Q: The target is a thermonuclease family protein with this sequence: MTDETDLYFYKATVRRVVDGDTVDLDVDLGMKCHVHERIRFNNFDAPETYGVKKDSEEYQRGLAAKIELQTLLPVGREVFVKTFKDKTGKYGRYIAQIFTGGINVGEFMVSSGHEK

The starting binder is a nanobody: QVQLVESGGGLVQAGGSLRLSCAASGSIFRIVRAGWYRQAPGKERELVAAILETGFTFYADSVKGRFTISRDNAKNTVYLQMNSLKPEDTAVYYCNFRVRESISSSGYYVSYWGKGTPVTVSS

Structure prediction before any mutation:
Amino acid sequence: MTDETDLYFYKATVRRVVDGDTVDLDVDLGMKCHVHERIRFNNFDAPETYGVKKDSEEYQRGLAAKIELQTLLPVGREVFVKTFKDKTGKYGRYIAQIFTGGINVGEFMVSSGHEK
Amino acid sequence: QVQLVESGGGLVQAGGSLRLSCAASGSIFRIVRAGWYRQAPGKERELVAAILETGFTFYADSVKGRFTISRDNAKNTVYLQMNSLKPEDTAVYYCNFRVRESISSSGYYVSYWGKGTPVTVSS
């Protein structure tokens, strides 16, 4: 039996890590169709690096989160992304969960102490 | 200063087992996560297994059911039991500790990495 949780699950390739909770992906939609999307984690919120002083604790924690995420998601890494019916307008980011090697990346980041 | 020392690597036949250890020297306040990464020649470093201070564990799909991570907090040591080894497990294995440096309100996390221990699984 299929329900909504079986939808919106795609193979993707990491294009770059933008910050501690945002990743650019090349998403394989099948049928030779690929899209480039900016994905924000739905289950993880990293400390801010924008608009904060670079010597602040928040900036340093945000940079550490970005570095950790880059280690998990190097450019070119094949991942799975589960997107959700988003509430973003045409200018927003998609919200999603990302899986590498079966590991839920957002969950790993939260459990490792990188949350805001 | 904290140094991580891996041991237990080496050459083993396919189907065999190895037990990796990673011990920290120096003063450590609190290890919030310990883990193992591996890197094969020409490939990106990948997370293999991790264990949180709560006891919760993460495993890559490629090693689930074959590898077990555990920790001994009294010795600041993490272990990786690797069973049913396959040639594709051949890599340099690196341990990683994520540590809370202080109990103060300005405390932060620091990651320490070992130098790596090579594992070769022959067919």

How does it sit?

A: Its framework and CDR loops both meet the target. Binder R33, in CDR1, forms a salt bridge with target E68. Binder L47, A50 and F58 gather around target F108, on a helix, while binder R98, in CDR3, reaches target S112 and H114. Numbering runs sequentially along each chain, with no antibody scheme. All structures and binding effects here are computed, and only experiments could confirm them.

Q: Each mutant is compared with the parent, the best design so far. Binder F58, in CDR2, rests against target I103, E107, F108 and S111. In what direction, if any, would F58V move predicted binding?

A: Downward, and the mutant has no reliable placement on the target. Valine is probably too short to cover the patch that the ring spans.

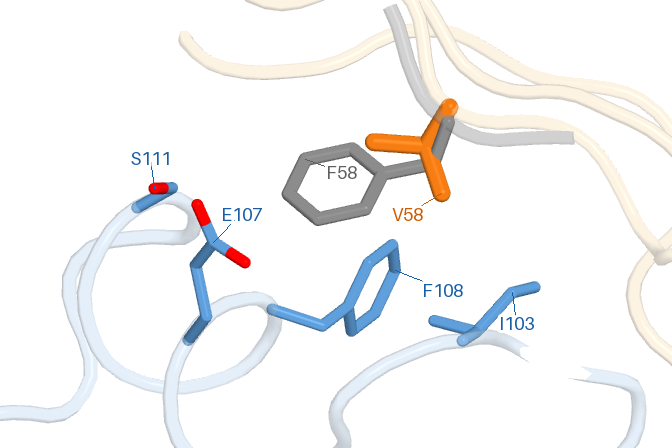
F58V near target I103, E107, F108 and S111, with the old side chain gray, the new one orange and target residues blue. Dashes in these pictures mark polar contacts in a single prediction; a bond that most other predictions lack is treated as absent in the text.

Q: Besides pairing with target E68, binder R33 touches target F108 and hydrogen-bonds to target S112. Is predicted binding enhanced by R33N?

A: No, diminished, with no dependable binding arrangement. Asparagine is short and neutral, so it presumably cannot replace arginine's long reach to the acid.

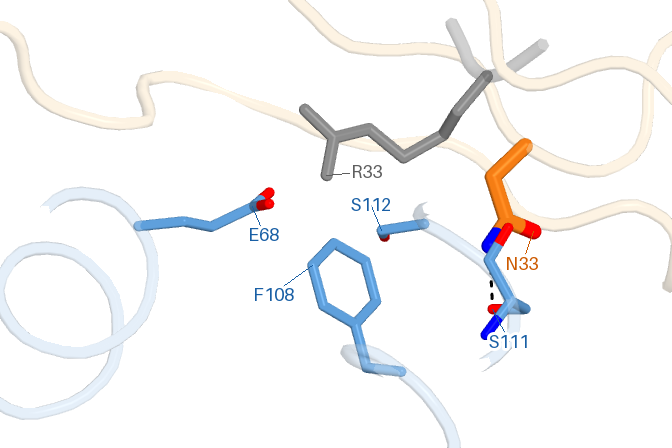
R33N near target E68, F108 and S112.

Q: Binder L52, in CDR2, touches target S111; the binder's own S111, in CDR3, has no steady contact. Do the binder swaps L52A and S111E improve predicted recognition?

A: No, it worsens, and the docking becomes uncertain. Alanine may leave a gap, but the added charge could also be responsible.

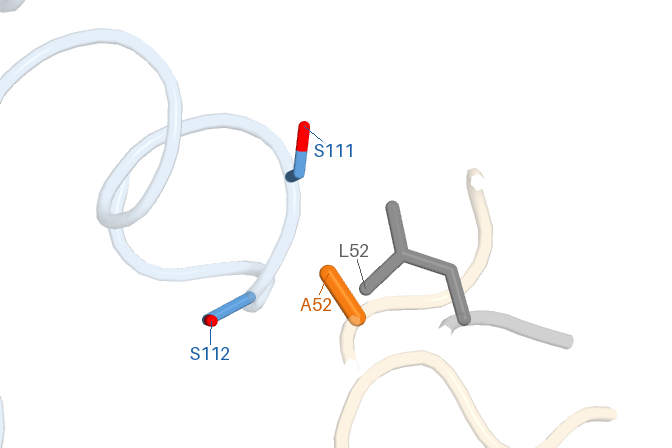
L52A near target S111 and S112.

Q: Binder F58 covers the patch around target F108, while binder S106, in CDR3, makes no lasting contact. Do F58Y and S106T leave predicted binding unchanged?

A: No, it goes down, and no convincing complex emerges. Tyrosine's hydroxyl may fit poorly there, though the two swaps cannot be separated.

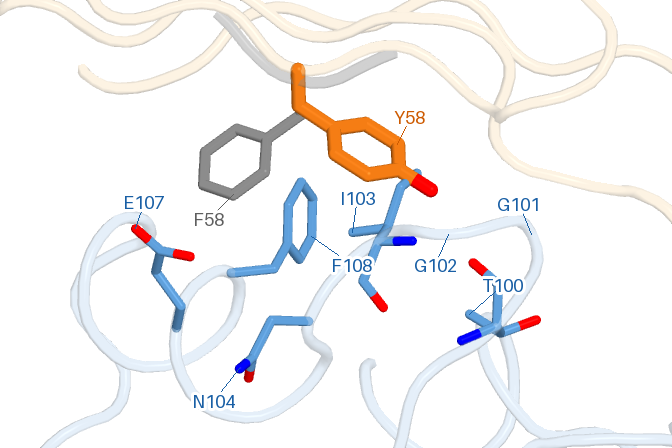
F58Y near target I103, N104, E107 and F108.

Q: Binder R33 pairs with target E68, and binder L52 meets target S111. Which way would R33S with L52Y move predicted binding?

A: Downward, leaving the placement unresolved. Serine cannot form the salt bridge and tyrosine may crowd the helix; either could explain it.

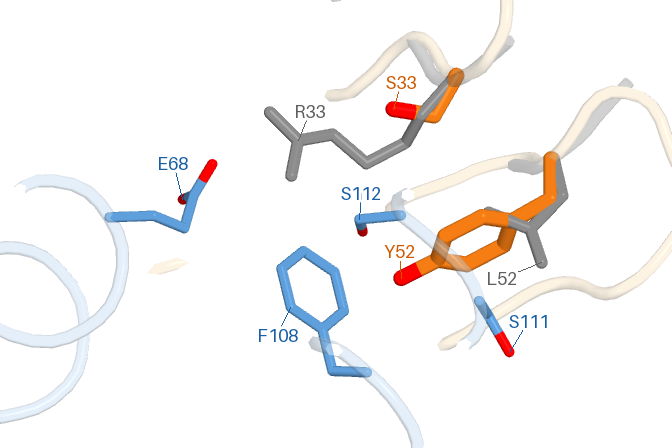
R33S and L52Y near target E68, F108, S111 and S112.

Q: Neither S106 nor S111 in the binder's CDR3 holds a steady contact. Is predicted binding enhanced by S106R with S111K?

A: No, diminished, and the binder finds no clear position. Lost contacts don't explain this; two long, positive side chains might disturb the loop.

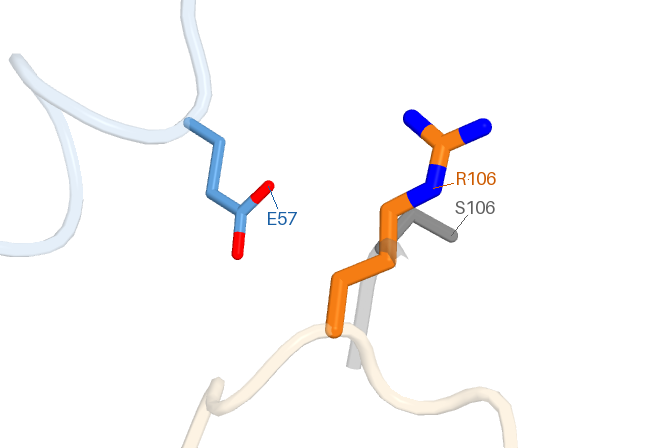
S106R near target E57.

Q: Binder V32, in CDR1, has no regular partner, while its neighbour R33 engages target E68, F108 and S112. Do V32T and R33Y improve predicted recognition?

A: No, it worsens, with no trustworthy docking. Tyrosine offers bulk without positive charge, which fits the earlier R33 results, although threonine may contribute.

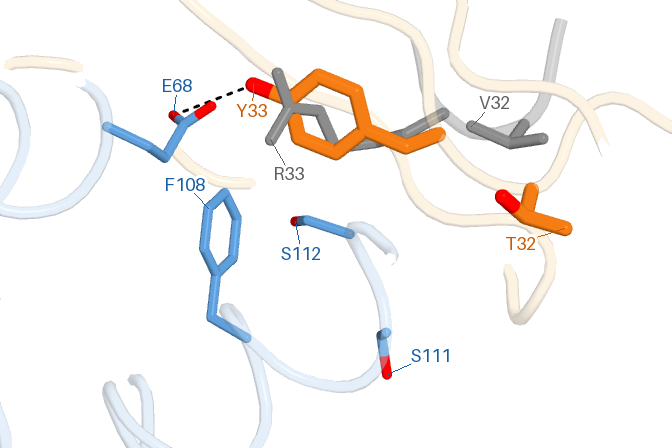
V32T and R33Y near target E68, F108 and S112.

Q: Back to binder F58, against target I103, E107, F108 and S111. Does F58G leave predicted binding unchanged?

A: No, it goes down, and the complex is poorly defined. Glycine removes the whole side chain, probably uncovering the patch and loosening the binder's backbone.

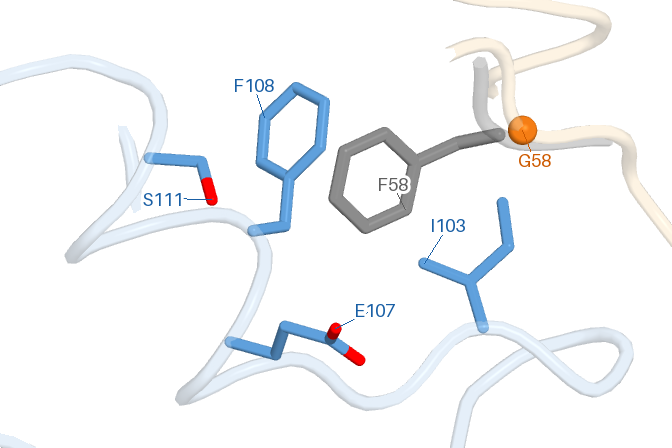
F58G near target I103, E107, F108 and S111.

Q: Binder V32 has no steady target contact. In what direction, if any, would V32I alone move predicted binding?

A: Sharply upward, so this mutant becomes the parent. I32 touches target S112, and binder W113, in the framework, now meets target T71. Isoleucine keeps valine's branched shape and adds one carbon, which may help the whole binder settle against the target.

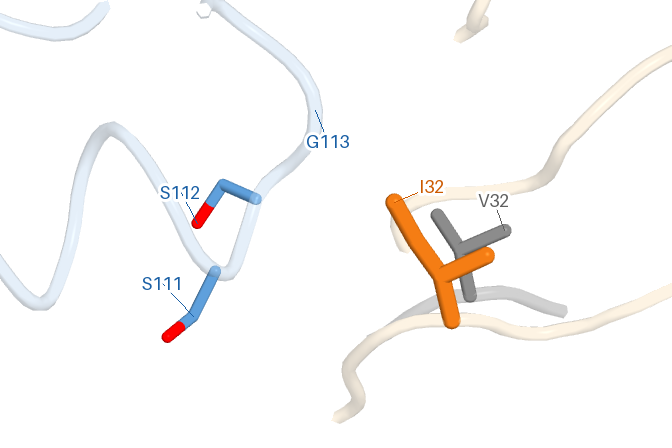
V32I near target S111, S112 and G113.

Q: In this parent, binder F58 lies against target E107, F108 and S111, and binder Y59 grazes target G101 and I103. Is predicted binding enhanced by F58K with Y59F?

A: No, greatly diminished, with no credible placement. Lysine could in principle pair with target E107, but is probably a poor substitute for a flat, nonpolar ring. The share due to Y59F is unknown.

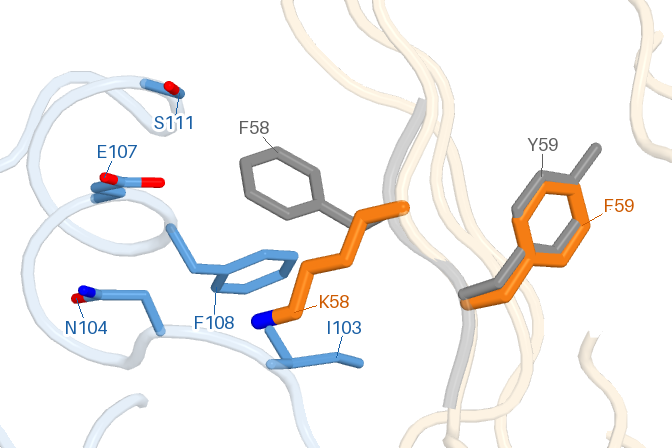
F58K and Y59F near target I103, E107, F108 and S111.

Q: Binder S106 now brushes target E57. Does S106D improve predicted recognition?

A: No, it worsens greatly, and the docking is no longer clear. Aspartate may repel E57. Threonine and arginine here also fared worse, though alongside other swaps, so the loop may simply favor a small, neutral residue.

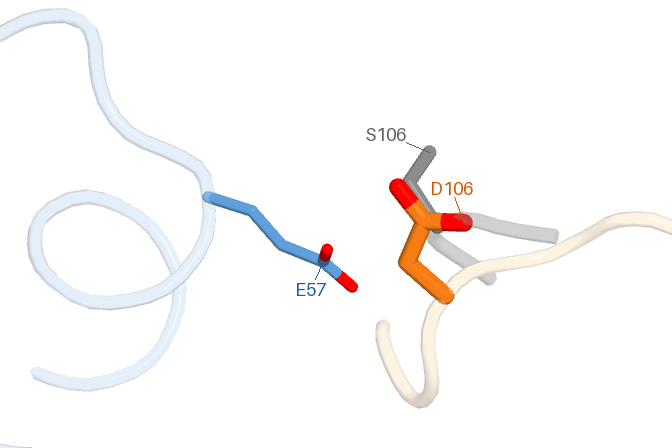
S106D near target E57.

Q: Binder R33 still engages target E68, F108 and S112, with binder S106 at the edge of target E57. Do R33Y and S106D together leave predicted binding unchanged?

A: No, it falls steeply, without a settled arrangement. S106D does that alone, so this shows only that tyrosine does not rescue it.

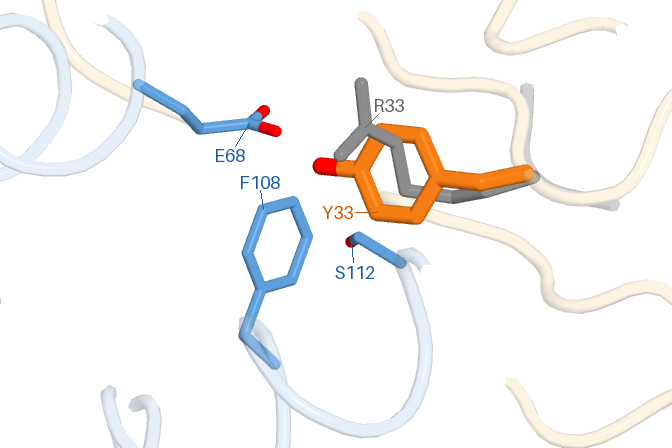
R33Y near target E68, F108 and S112.

Q: In CDR3, binder G107 has no steady contact and binder Y109 lies against target G113. Which way would G107R with Y109F move predicted binding?

A: Upward, and both swaps are carried forward. R107 makes a backbone hydrogen bond to target E57, while F109 keeps the G113 contact without a hydroxyl. Replacing glycine may steady the loop, but neither swap can claim the gain alone.

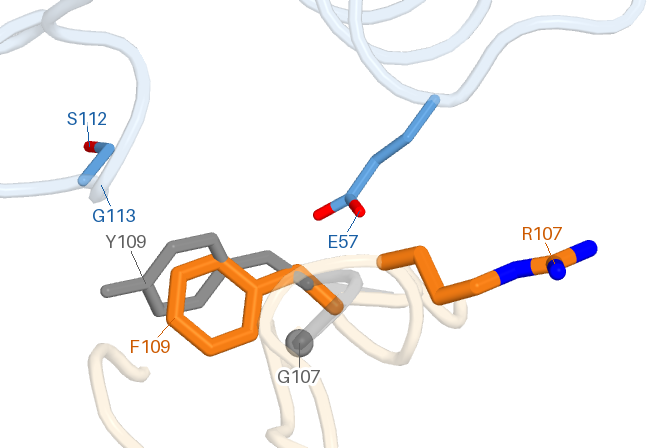
G107R and Y109F near target E57, S112 and G113.

Q: Binder S105, also in CDR3, has no consistent partner. Is predicted binding enhanced by S105I?

A: No, essentially unaltered, so the parent stays. Isoleucine finds no steady contact either, suggesting that nonpolar bulk adds little without a surface to meet.

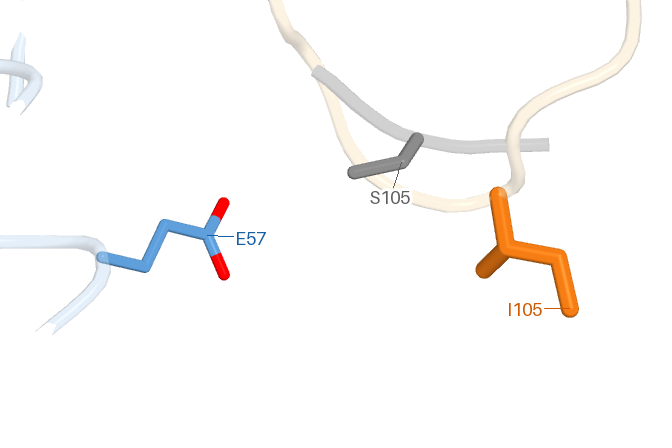
S105I near target E57.

Q: Binder F58 contacts target I103, E107, F108 and S111, and binder R107 has its backbone bond to target E57. Do F58L and R107Y improve predicted recognition?

A: No, it worsens greatly, and no firm placement is found. Leucine is nonpolar but lacks the ring's flat face, which may matter; so may the lost arginine.

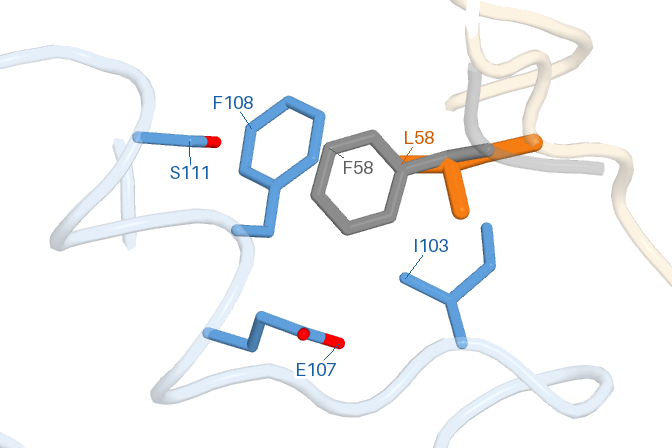
F58L near target I103, E107, F108 and S111.

Q: Binder R33 retains its salt bridge to target E68 and its contacts with target F108 and S112. Does R33N leave predicted binding unchanged in this parent?

A: No, it drops sharply. N33 still hydrogen-bonds to target S112, but the salt bridge and packing disappear. Elsewhere, binder Y37 loses target L72, binder R45 loses its backbone bond to target R77, and binder R98 loses its bond to the target S112 backbone. The arginine seems to position much of the interface.

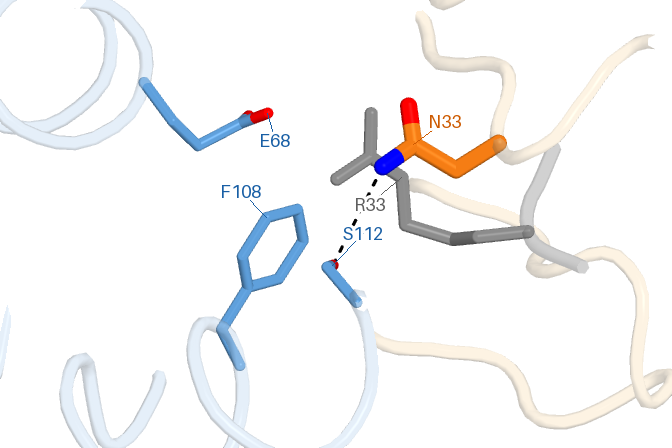
R33N near target E68, F108 and S112.

Q: Binder R98 bonds to the backbone of target S112 and rests against that residue and target H114. Binder S105 has no steady partner. Which way would R98T with S105K move predicted binding?

A: Far downward, with the binder's position in doubt. Threonine probably cannot reach the helix end as arginine does. Position 105 tolerated isoleucine, but that does not clear lysine.

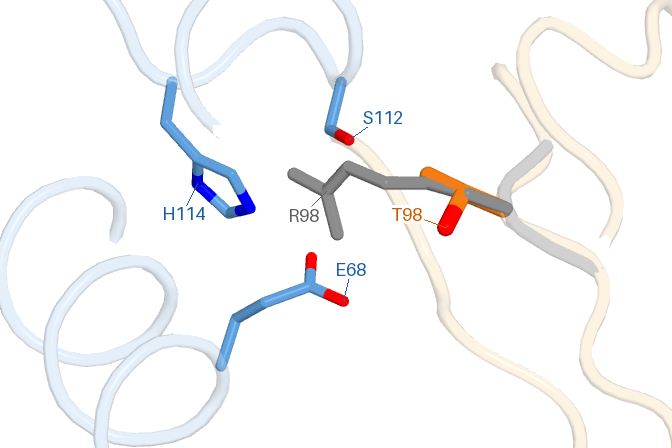
R98T near target E68, S112 and H114.

Q: Binder L52 touches target S111, while binder Y108, in CDR3, has no lasting contact. Is predicted binding enhanced by L52I with Y108L?

A: Yes, enhanced, and this mutant becomes the parent. I52 keeps the contact with target S111. L108 nestles against target E57, Q60 and R61, and binder R107 gains a hydrogen bond to the target E115 backbone. Leucine may suit the carbon stems of those polar helix residues, though I52 could share the credit.

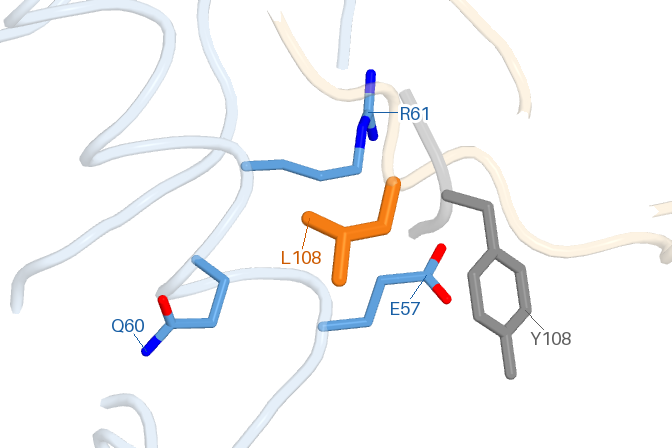
Y108L near target E57, Q60 and R61.

Q: Binder F58 sits against target E107, F108 and S111. Binder R107 makes backbone bonds to target E57 and R61, bonds to the target E115 backbone, and leans on R61 despite their like charges. Do F58K and R107A improve predicted recognition?

A: No, it worsens greatly, with no reliable complex. Alanine would remove the charge conflict, but also the side chain's contacts. Since F58K also appeared in an earlier steep decline, alanine's own effect is unclear.

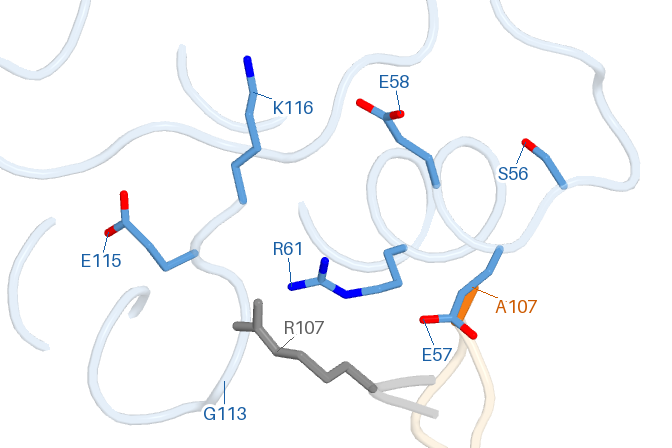
R107A near target E57, R61 and E115.

Q: Which design is best overall?

A: The one carrying V32I, L52I, G107R, Y108L and Y109F: QVQLVESGGGLVQAGGSLRLSCAASGSIFRIIRAGWYRQAPGKERELVAAIIETGFTFYADSVKGRFTISRDNAKNTVYLQMNSLKPEDTAVYYCNFRVRESISSSRLFVSYWGKGTPVTVSS

It is predicted to bind far better than the start, with a confidently modelled interface. Binder S106 now hydrogen-bonds to target E57. I32 no longer shows a steady target contact, so its benefit may be partly indirect.

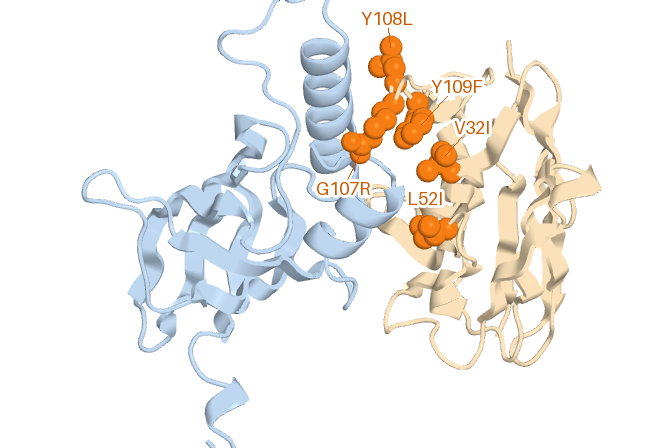
The whole final complex, with the target pale blue, the binder pale orange and side chains that differ from the start as orange spheres.

Q: What does this target want from a binder?

A: The predictions favor a long, positive arginine at binder 33 for target E68, and phenylalanine at binder 58 over target F108. Binder L47 and A50 complete that nonpolar patch, and binder Y37 and W113 meet target T71, though none of these four was varied. Arginine at binder 98 seems worth keeping for target S112 and H114.

Around that core, they favor isoleucine at binder 32, the only gain traced to a single swap. With less certainty about individual contributions, they favor isoleucine at binder 52 and a CDR3 with small, neutral S106, long R107, aliphatic L108 and aromatic F109, facing the target's E57 to R61 helix stretch and its G113 to E115 loop.

They argue against shortening or neutralizing binder R33, replacing binder F58, or placing an acid at binder 106 beside target E57. Extra nonpolar bulk at binder 105 brings no predicted benefit.